A minibinder for dihydrofolate reductase

The target is dihydrofolate reductase from Verrucomicrobiae.

Target sequence: MSRPVMKAIVGMASNRVIGKDGDLAWRLPEDLKWFKRVTIGHPIIMGRKTMDSLPNGPLPKRRNVVISRSVSQGPEGFEMVGSCEEAIELLKDEEAIFVIGGAQIYAEMIPQCDEVLLSYVFHPYEGDTFLPQFEGGFELVEVLHRDEDFELRRYRASAR

Starting binder sequence: QDFSRAAYFFALHMLDRFDDNDDDDVEIDVEPFRTPDGRRAFRFTFEFTRDGTRTTVEAVFVEQ

Backbone model:
């Protein structure tokens, strides 16, 4: 039985900011549709801070898996695990799984991902959270959308 | 910081609740504004066609 395809999905400004106040609205419509299209029906993996950012609880139509080192019972609809390794084992029979952040979870899991799906915003933005460098282990294989504000990039892990 | 991410996931949650048979047909508009008491807010407008009928849904997310 083959393991699931692991993918990270992330939006990043040109200065690598992934967390910022208020300014992402300019790219939101196409990015929202992209996120839904690729993730719906598949598990998503997130850290505790990202779970806390979900104002309406778990995203519908997906398994919502949360990595927290102080693992205990989480809010209804979330599956809590204590580590990235536990998340991967929990989801080993899935077809594909998506890592959705935040920065620490990306840092730990992107090196194990088969693909990175990047919304690259052409403008720098102020923020306090940055995406760790990943490009050295991946190749840009497709540009799925481009407009004046951003492009959607698919990166594939380089041969090991 | 948290506001932008919460607004993003709010909008995504709303999008997921609509008929998803043809998500590429959805037009999304985002209008930032401030409430009278100065809180940041977004007005999201989702517009799509289902069975030949044009449907518009409006949702507002306000900073806590």
């Amino acid at each position: 039985m083959s393991r699931p395809v692991m993918k990270a999905i992330v939006g990043m400004a040109s200065n690598r900011v992934i967390g910022k106040d208020g300014d992402l609205a300019w790219r939101l419509p196409e990015d929202l549709k992209w996120f839904k299209r690729v993730t719906i029906g598949h598990p998503i993996i997130m850290g505790r801070k990202t779970m806390d950012s979900l104002p309406n609880g778990p995203l519908p139509k997906r398994r919502n898996v949360v990595i927290s080192r102080s693992v205990s019972q989480g809010p209804e609809g979330f599956e809590m695990v204590g580590s990235c390794e536990e998340a991967i084992e929990l989801l080993k029979d899935e077809e594909a799984i998506f890592v959705i952040g935040g920065a620490q979870i990306y840092a730990e899991m992107i090196p194990q991902c088969d693909e990175v799906l990047l919304s690259y915003v052409f403008h720098p933005y102020e923020g306090d959270t940055f995406l760790p460098q990943f490009e050295g282990g991946f190749e840009l294989v497709e540009v799925l959308h481009r407009d004046e504000d951003f492009e959607l990039r698919r990166y594939r892990a380089s041969a090991r | 910081q948290d506001f932008s991410r919460a607004a993003y996931f709010f909008a995504l949650h709303m999008l997921d609740r609509f008929d998803d048979n043809d998500d590429d047909d959805v037009e999304i508009d985002v209008e930032p504004f401030r409430t009278p008491d100065g809180r940041r807010a977004f007005r999201f407008t989702f517009e799509f066609t289902r069975d030949g009928t044009r449907t518009t849904v409006e949702a507002v997310f306000v900073e806590q």

Nothing here rests on binding measurements; every structure and outcome is a prediction.

The first candidate carried R5A, H13Y and F18L, all in the binder's helix. R5 had hydrogen-bonded to target S53, H13 had rested on target N56 and P60, and F18 had grazed target K61. Owing to these edits, the predicted complex strengthened, and this became the incumbent, the design on which further edits were built. Y13 kept the histidine's partners, and binder V30 and F42 picked up target W26. A larger ring may suit the proline-rich loop, though no edit was tested alone.

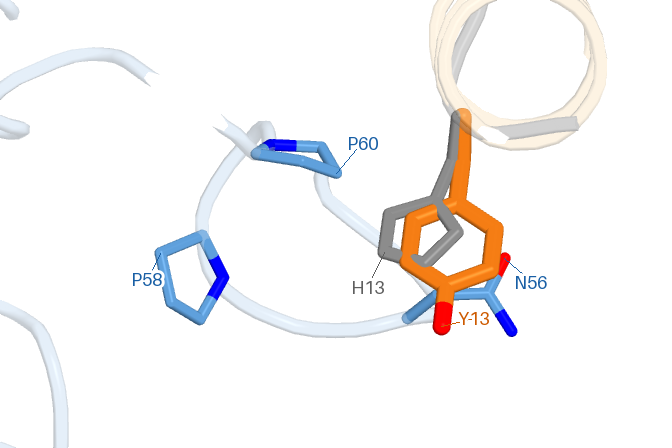
H13Y beside target N56, P58 and P60, with the old side chain gray, the new one orange and target residues blue. Only one of the repeated predictions is pictured each time, with dashes for its possible hydrogen bonds; the text goes by what most predictions agree on, which may be fewer bonds.

Next came Y8W, F9V and L18P. Y8 had hydrogen-bonded to target D31 and lain against K20, A25 and L32, F9 had packed against target T50, S53, L54 and I100, and L18 had no lasting partner. Swapping these in left a far weaker predicted binder, with no reliable placement. Tryptophan may crowd its site, valine may underfill its own, and proline can disrupt a helix.

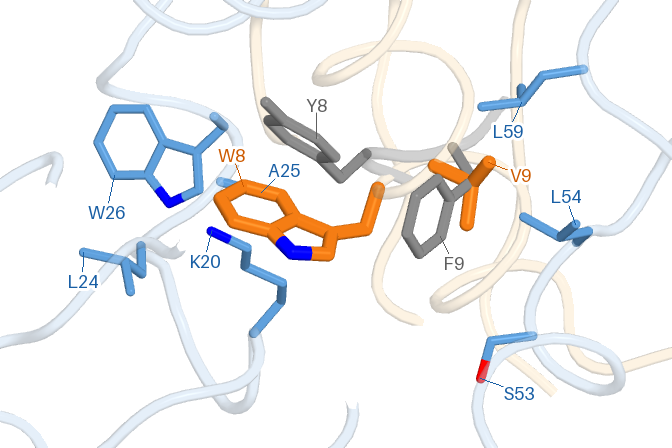
Y8W and F9V laid onto the earlier design's pose, near target A25, W26, S53 and L54.

Another candidate combined Y8F, L12F and D16E. Y8 held target D31, L12 touched target F35 and L59, and D16 met target P60 and formed a salt bridge with R62. The set was predicted to reduce affinity. F12 and E16 reached additional target residues, but F8 lacked the hydroxyl for bonding to D31, and binder V30 and F42 left W26. The added contacts apparently could not repay those losses.

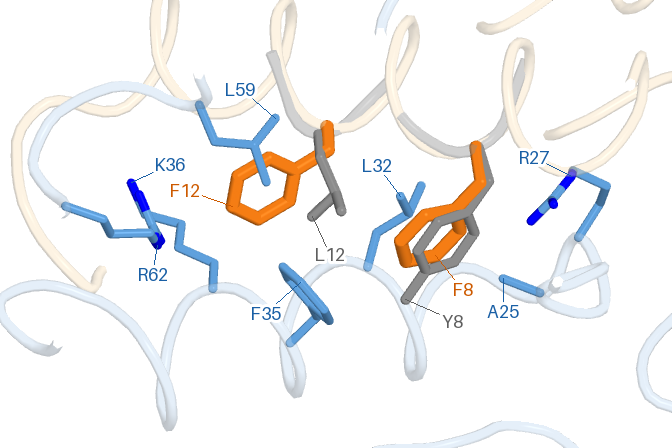
Y8F and L12F among target L32, F35, L59 and R62.

S4D, L12F and I28V followed. S4 had hydrogen-bonded to the target backbone at K20 and G22, L12 sat on target F35 and L59, and the strand residue I28 covered target P29, L32 and K33. In this variant the modeled interaction was greatly weakened. V28 reached only P29, and D4 lost the K20 hydrogen bond. F12 extended to target R62 while binder D16 lost its salt bridge there, perhaps through crowding.

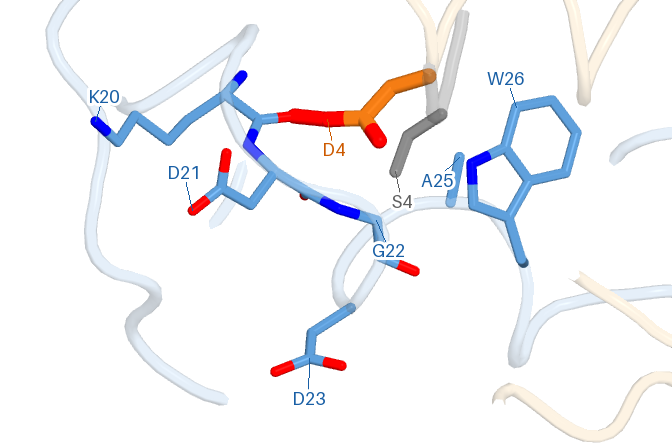
S4D beside target K20, D21 and G22.

The next edits were S4R, A5P and Y8R. S4 had bonded to the target's K20–G22 loop, A5 had brushed target K20 and S53, and Y8 had linked target D31 and L32. When these were modeled, the complex was severely destabilized. R4 and R8 formed salt bridges with target D23 and D31, respectively, but R8 gave up L32 and binder L12 left L59. Charge pairing seemed a poor substitute for nonpolar packing.

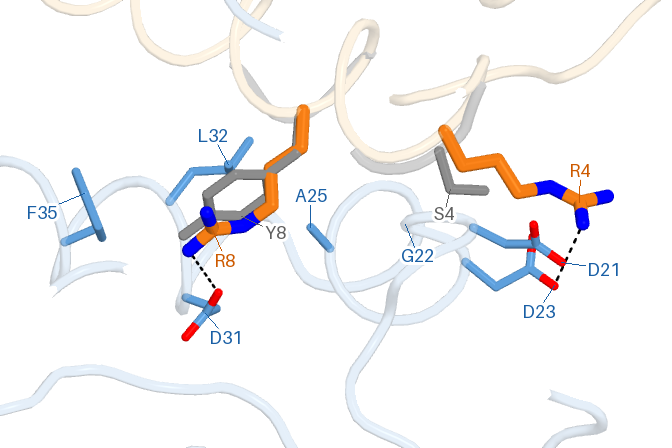
S4R and Y8R near target D23, D31 and L32.

A5E, F10L, A11S and F42I came together. A5 had skimmed target K20 and S53, F10 had skimmed P55 and N56, A11 sat on target L32, and F42 on W26. Against the incumbent, the prediction was far worse. I42 lost W26, S11 set a polar group against L32, and binder I28 and F61 slipped off L32 and P55. Weaker nonpolar packing is a plausible cause.

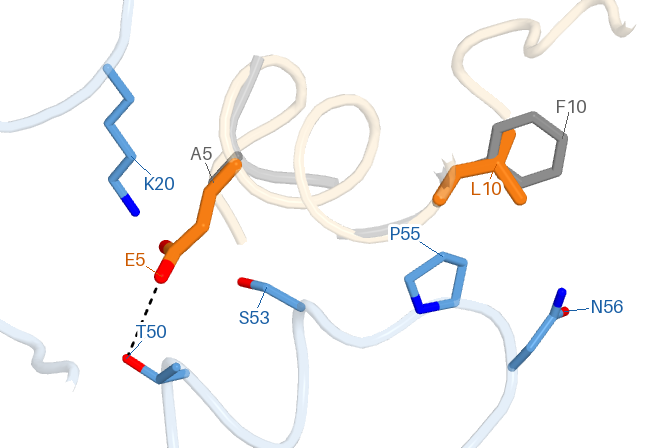
A5E and F10L near target S53, P55 and N56.

Then came S4G, A6K, D19V and F42V. S4 had bonded to the target's K20–G22 loop, A6 had grazed target S53 and P55, D19 had grazed K61, and F42 lay on W26. With these edits the computed complex grew stronger, and it became the incumbent. K6 packed against S53 and P55, V19 made a backbone hydrogen bond to target K36, and binder V26 settled on K33. These gains may have outweighed the lost loop bonds and ring contact.

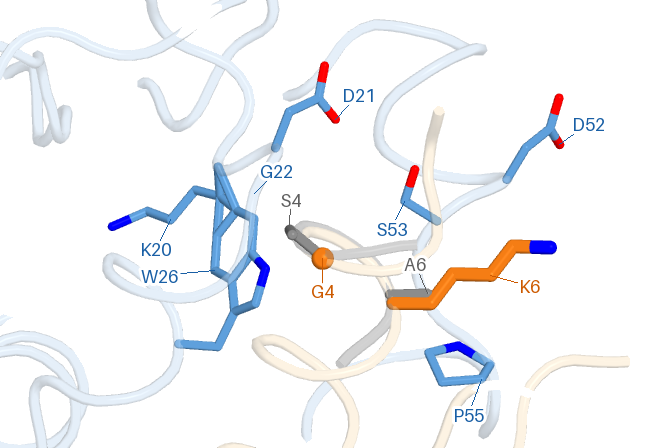
S4G and A6K near target K20, G22, S53 and P55.

D2N, P32E and T53I were tried on this new background. D2 had brushed target D21 and S53, P32 had brushed target R27, and T53 had no regular partner. With these swapped in, predicted binding was about the same, so the incumbent stayed. N2 gained a hydrogen bond to target S53, probably too exposed to water to matter much.

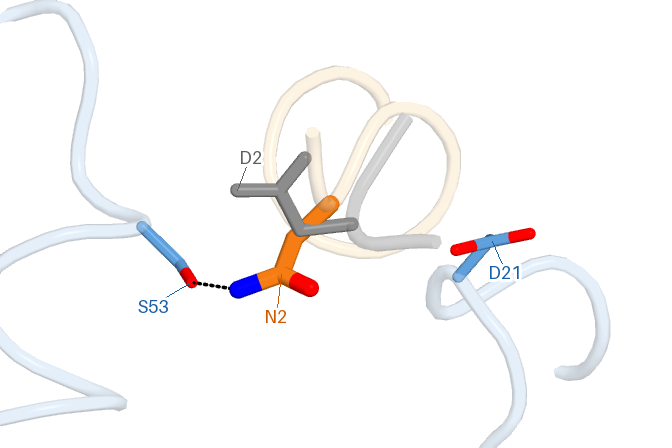
D2N beside target D21 and S53.

The following candidate had F9K, D16E and D23Q. F9 had nestled among target T50, S53, L54, L59 and I100, D16 was paired with target R62, and binder D23 was free. This combination was predicted to reduce affinity sharply. E16 kept the salt bridge and Q23 found target K33 and K36, but K9 retained only S53 and L54. Replacing a ring with a charge in a largely nonpolar pocket was the likeliest cost.

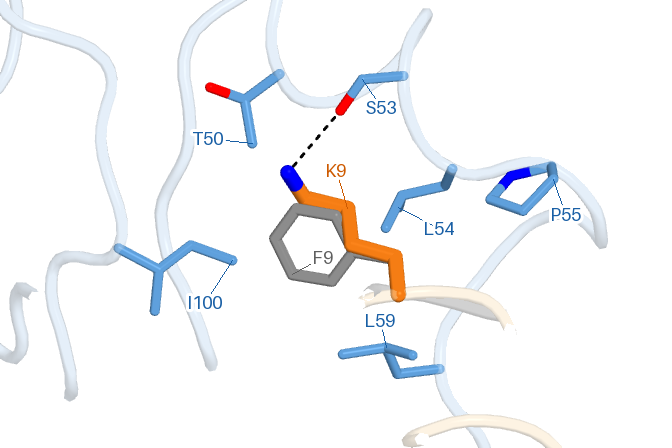
F9K among target T50, S53, L54, L59 and I100.

Y8F and L12F returned, with Y13S and D20E. Y8 had contacted target W26, D31 and L32, L12 had touched L32, F35 and L59, Y13 lay on N56 and P60, and D20 had grazed K36. The variant's predicted interaction was weakened. E20 made a backbone hydrogen bond to target K61, but F8 lost D31, F12 lost L32, and S13 lost P60. Both candidates with this pair of phenylalanines fell short, suggesting that greater hydrophobicity was not enough.

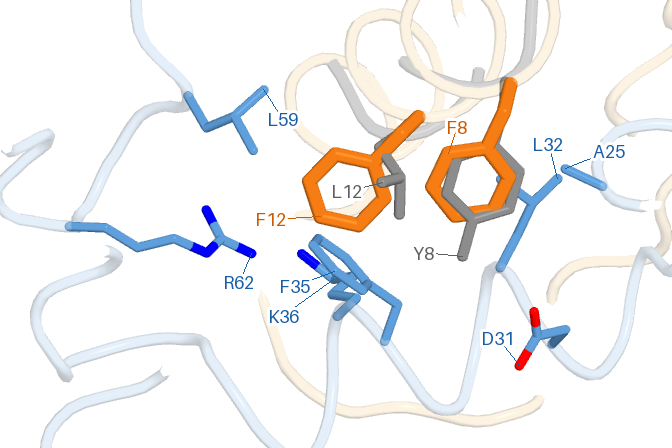
Y8F and L12F near target D31, L32, F35 and R62.

Next were Y8H, A11K and V26S. Y8 had bonded to target D31, A11 faced target L32, and V26 held target K33 through packing and a backbone hydrogen bond. When modeled, the complex was heavily destabilized and had no dependable pose. Histidine may not reach D31, and lysine may not fit where alanine met L32.

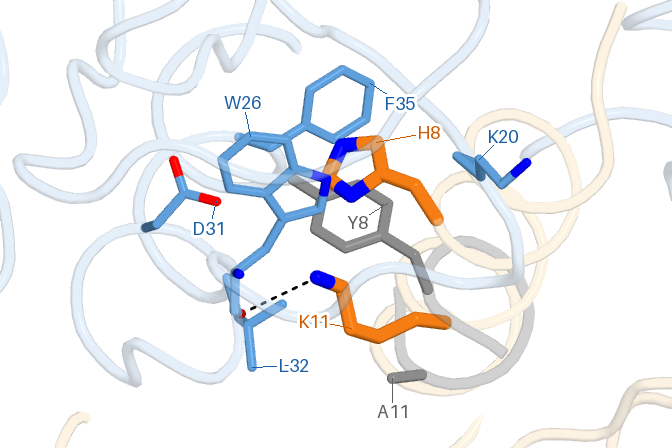
Y8H and A11K near target W26, D31 and L32.

Y8Q, L15Y and F61H made another set. Y8 had engaged target W26, D31 and L32, L15 lay along K33 and K36, and F61 rested on P55. The prediction fell far below the incumbent's. Y15 kept its partners, but Q8 only grazed W26 and L32, without bonding to D31, and H61 lost P55. Losing both aromatic contacts probably hurt.

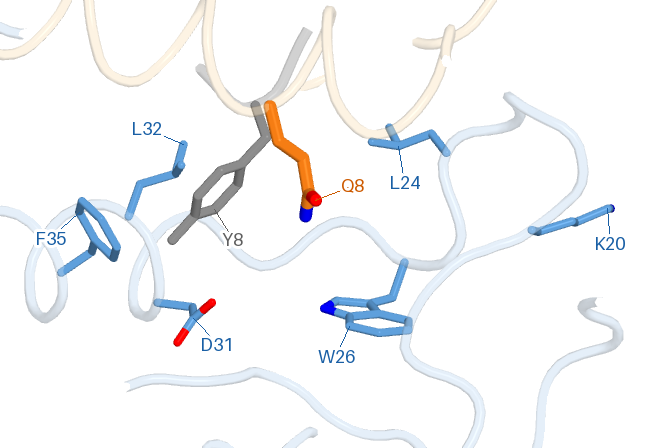
Y8Q near target W26, D31 and L32.

G4L, A11V and L12G followed. G4 had skimmed target K20 and W26, A11 sat on L32, and L12 joined L32, F35 and L59. Owing to these edits, the predicted complex weakened drastically, with no trustworthy arrangement. Glycine would empty a central nonpolar site, and both it and valine favor helices less than the residues they replaced.

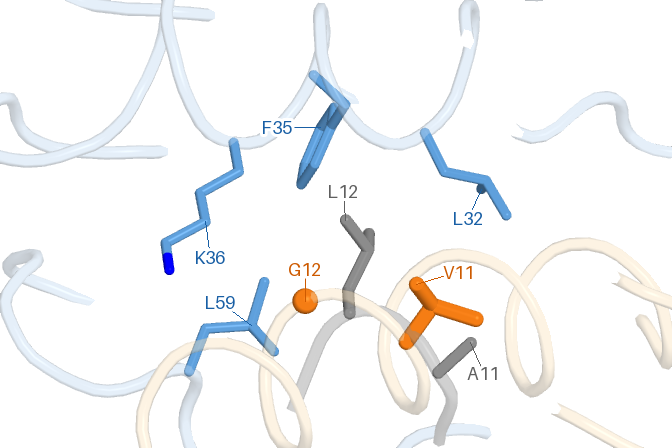
L12G and A11V near target L32, F35 and L59.

Another candidate joined Y8H with I28W and F61I. Y8 had held target D31, I28 covered P29, L32 and K33, and F61 touched P55. Swapping these in gave a much weaker predicted binder that could not be placed with confidence. Y8H was again a suspect, though tryptophan might also be too bulky against the target's helix.

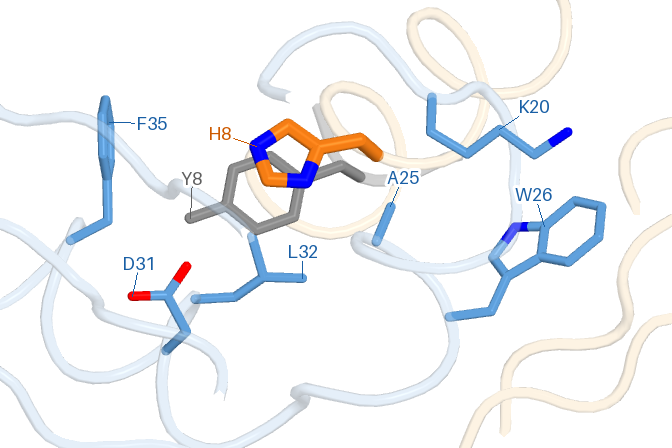
Y8H near target A25, W26, D31 and L32.

Then came Q1E, L12H, L15F and V19A. Q1 had brushed target D21, L12 touched L32, F35 and L59, L15 lay on K33 and K36, and V19 bonded to K36. The predicted effect was a large loss of affinity. F15 and A19 kept their contacts, whereas H12 lost L59 and binder V26 stopped packing on K33. A polar ring probably suited leucine's greasy site poorly.

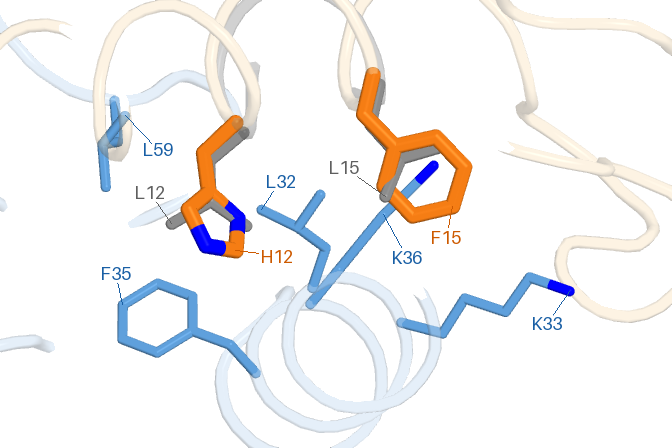
L12H and L15F near target L32, F35, K36 and L59.

Q1D, V57K and F61Y were tried together. Q1 had grazed target D21, V57 had no stable target contact, and F61 rested on target P55. In this variant the predicted interaction was strengthened, making it the incumbent. Y61 stayed on P55, binder L15 gained a backbone hydrogen bond to target K36, and D1 and K57 made little or no contact. Such modest changes do not clearly explain the gain.

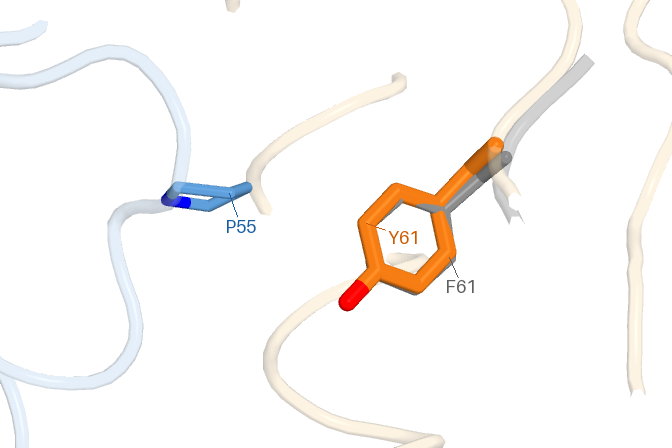
F61Y beside target P55.

D1E, Y13N and V42T came next. D1 had skimmed target K20 and D21, Y13 lay on N56 and P60, and V42 touched W26 in this incumbent. When they were modeled, the complex was destabilized. N13 kept the tyrosine's partners, but T42 and binder P32 both lost W26. Poorer cover of that tryptophan, or the smaller surface at position 13, could account for it.

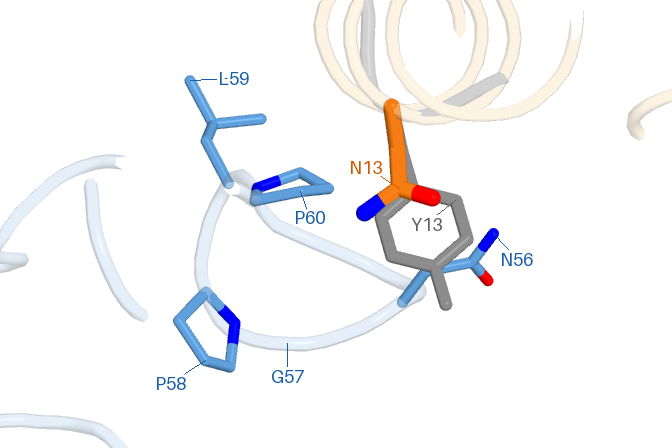
Y13N near target N56, P58 and P60.

A further set was A5Y, L12Y and D16L. A5 had brushed target K20 and S53, L12 touched L32, F35 and L59, and D16 met P60 and R62. Relative to the incumbent, the prediction was much worse. Y12 hydrogen-bonded to R62, but L16 could not keep the salt bridge. Binder F9 shifted from T50 and S53 toward F35 and L59, and Y8 left W26, suggesting that the added bulk displaced the helix.

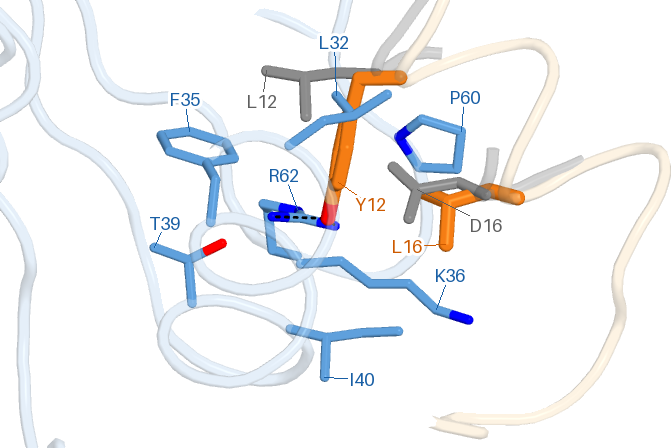
L12Y and D16L near target F35, K36, P60 and R62.

Another candidate carried A5N, Y8S and V19A. A5 had grazed target K20 and S53, Y8 bonded to D31 and packed against A25, W26 and L32, and V19 bonded to K36. With these edits the computed complex weakened. S8 merely brushed L32, binder A11 lost that leucine, and A19 lost its hydrogen bond. Serine was presumably too short to bring its hydroxyl to D31.

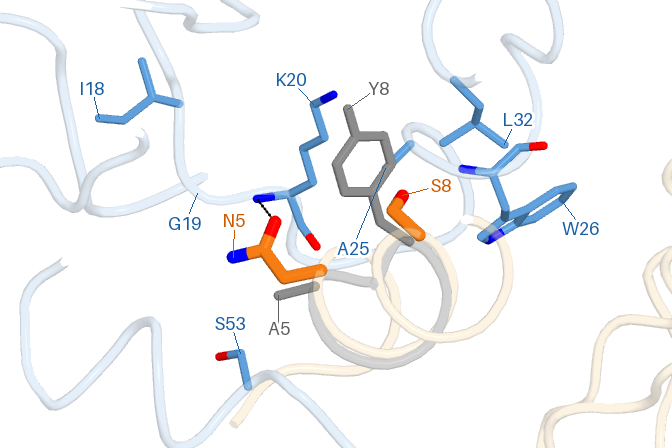
Y8S and A5N near target K20, W26, L32 and S53.

The best design overall was the incumbent established by Q1D, V57K and F61Y, which also carried S4G, R5A, A6K, H13Y, F18L, D19V and F42V. It was predicted to bind far better than the starting design, with a confidently modeled interface.

Final binder sequence: DDFGAKAYFFALYMLDRLVDNDDDDVEIDVEPFRTPDGRRAVRFTFEFTRDGTRTTKEAVYVEQ

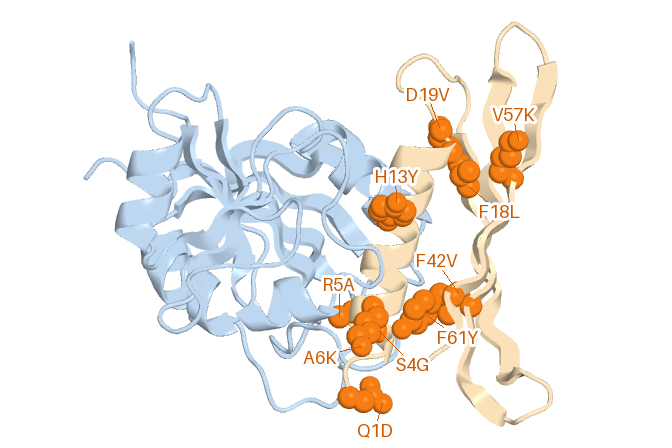
The final complex, with the target pale blue, the binder pale orange and side chains that differ from the start as orange spheres.

For this target, the predictions favor a helix presenting tyrosine at binder position 8, to hydrogen-bond with target D31 while covering W26 and L32. They favor phenylalanine at 9 for the pocket by target L54 and I100, a small alanine at 11 against L32, and leucine at 12 among L32, F35 and L59. Around these binder positions, they favor K6 along target S53 and P55, Y13 and Y61 against target P60 and P55, and D16 paired with target R62. The binder's loop and strands contribute backbone hydrogen bonds to target K36 and K33, isoleucine at 28 on P29 and L32, and nonpolar cover for W26.

Because edits came in groups, these preferences remain inferences. Still, every candidate that changed binder position 8, 9, 11 or 12 fared worse. The predictions argue against removing the tyrosine's ring or hydroxyl, putting charge in the nonpolar pocket, enlarging or emptying position 12, and trading central packing for extra polar contacts at the rim.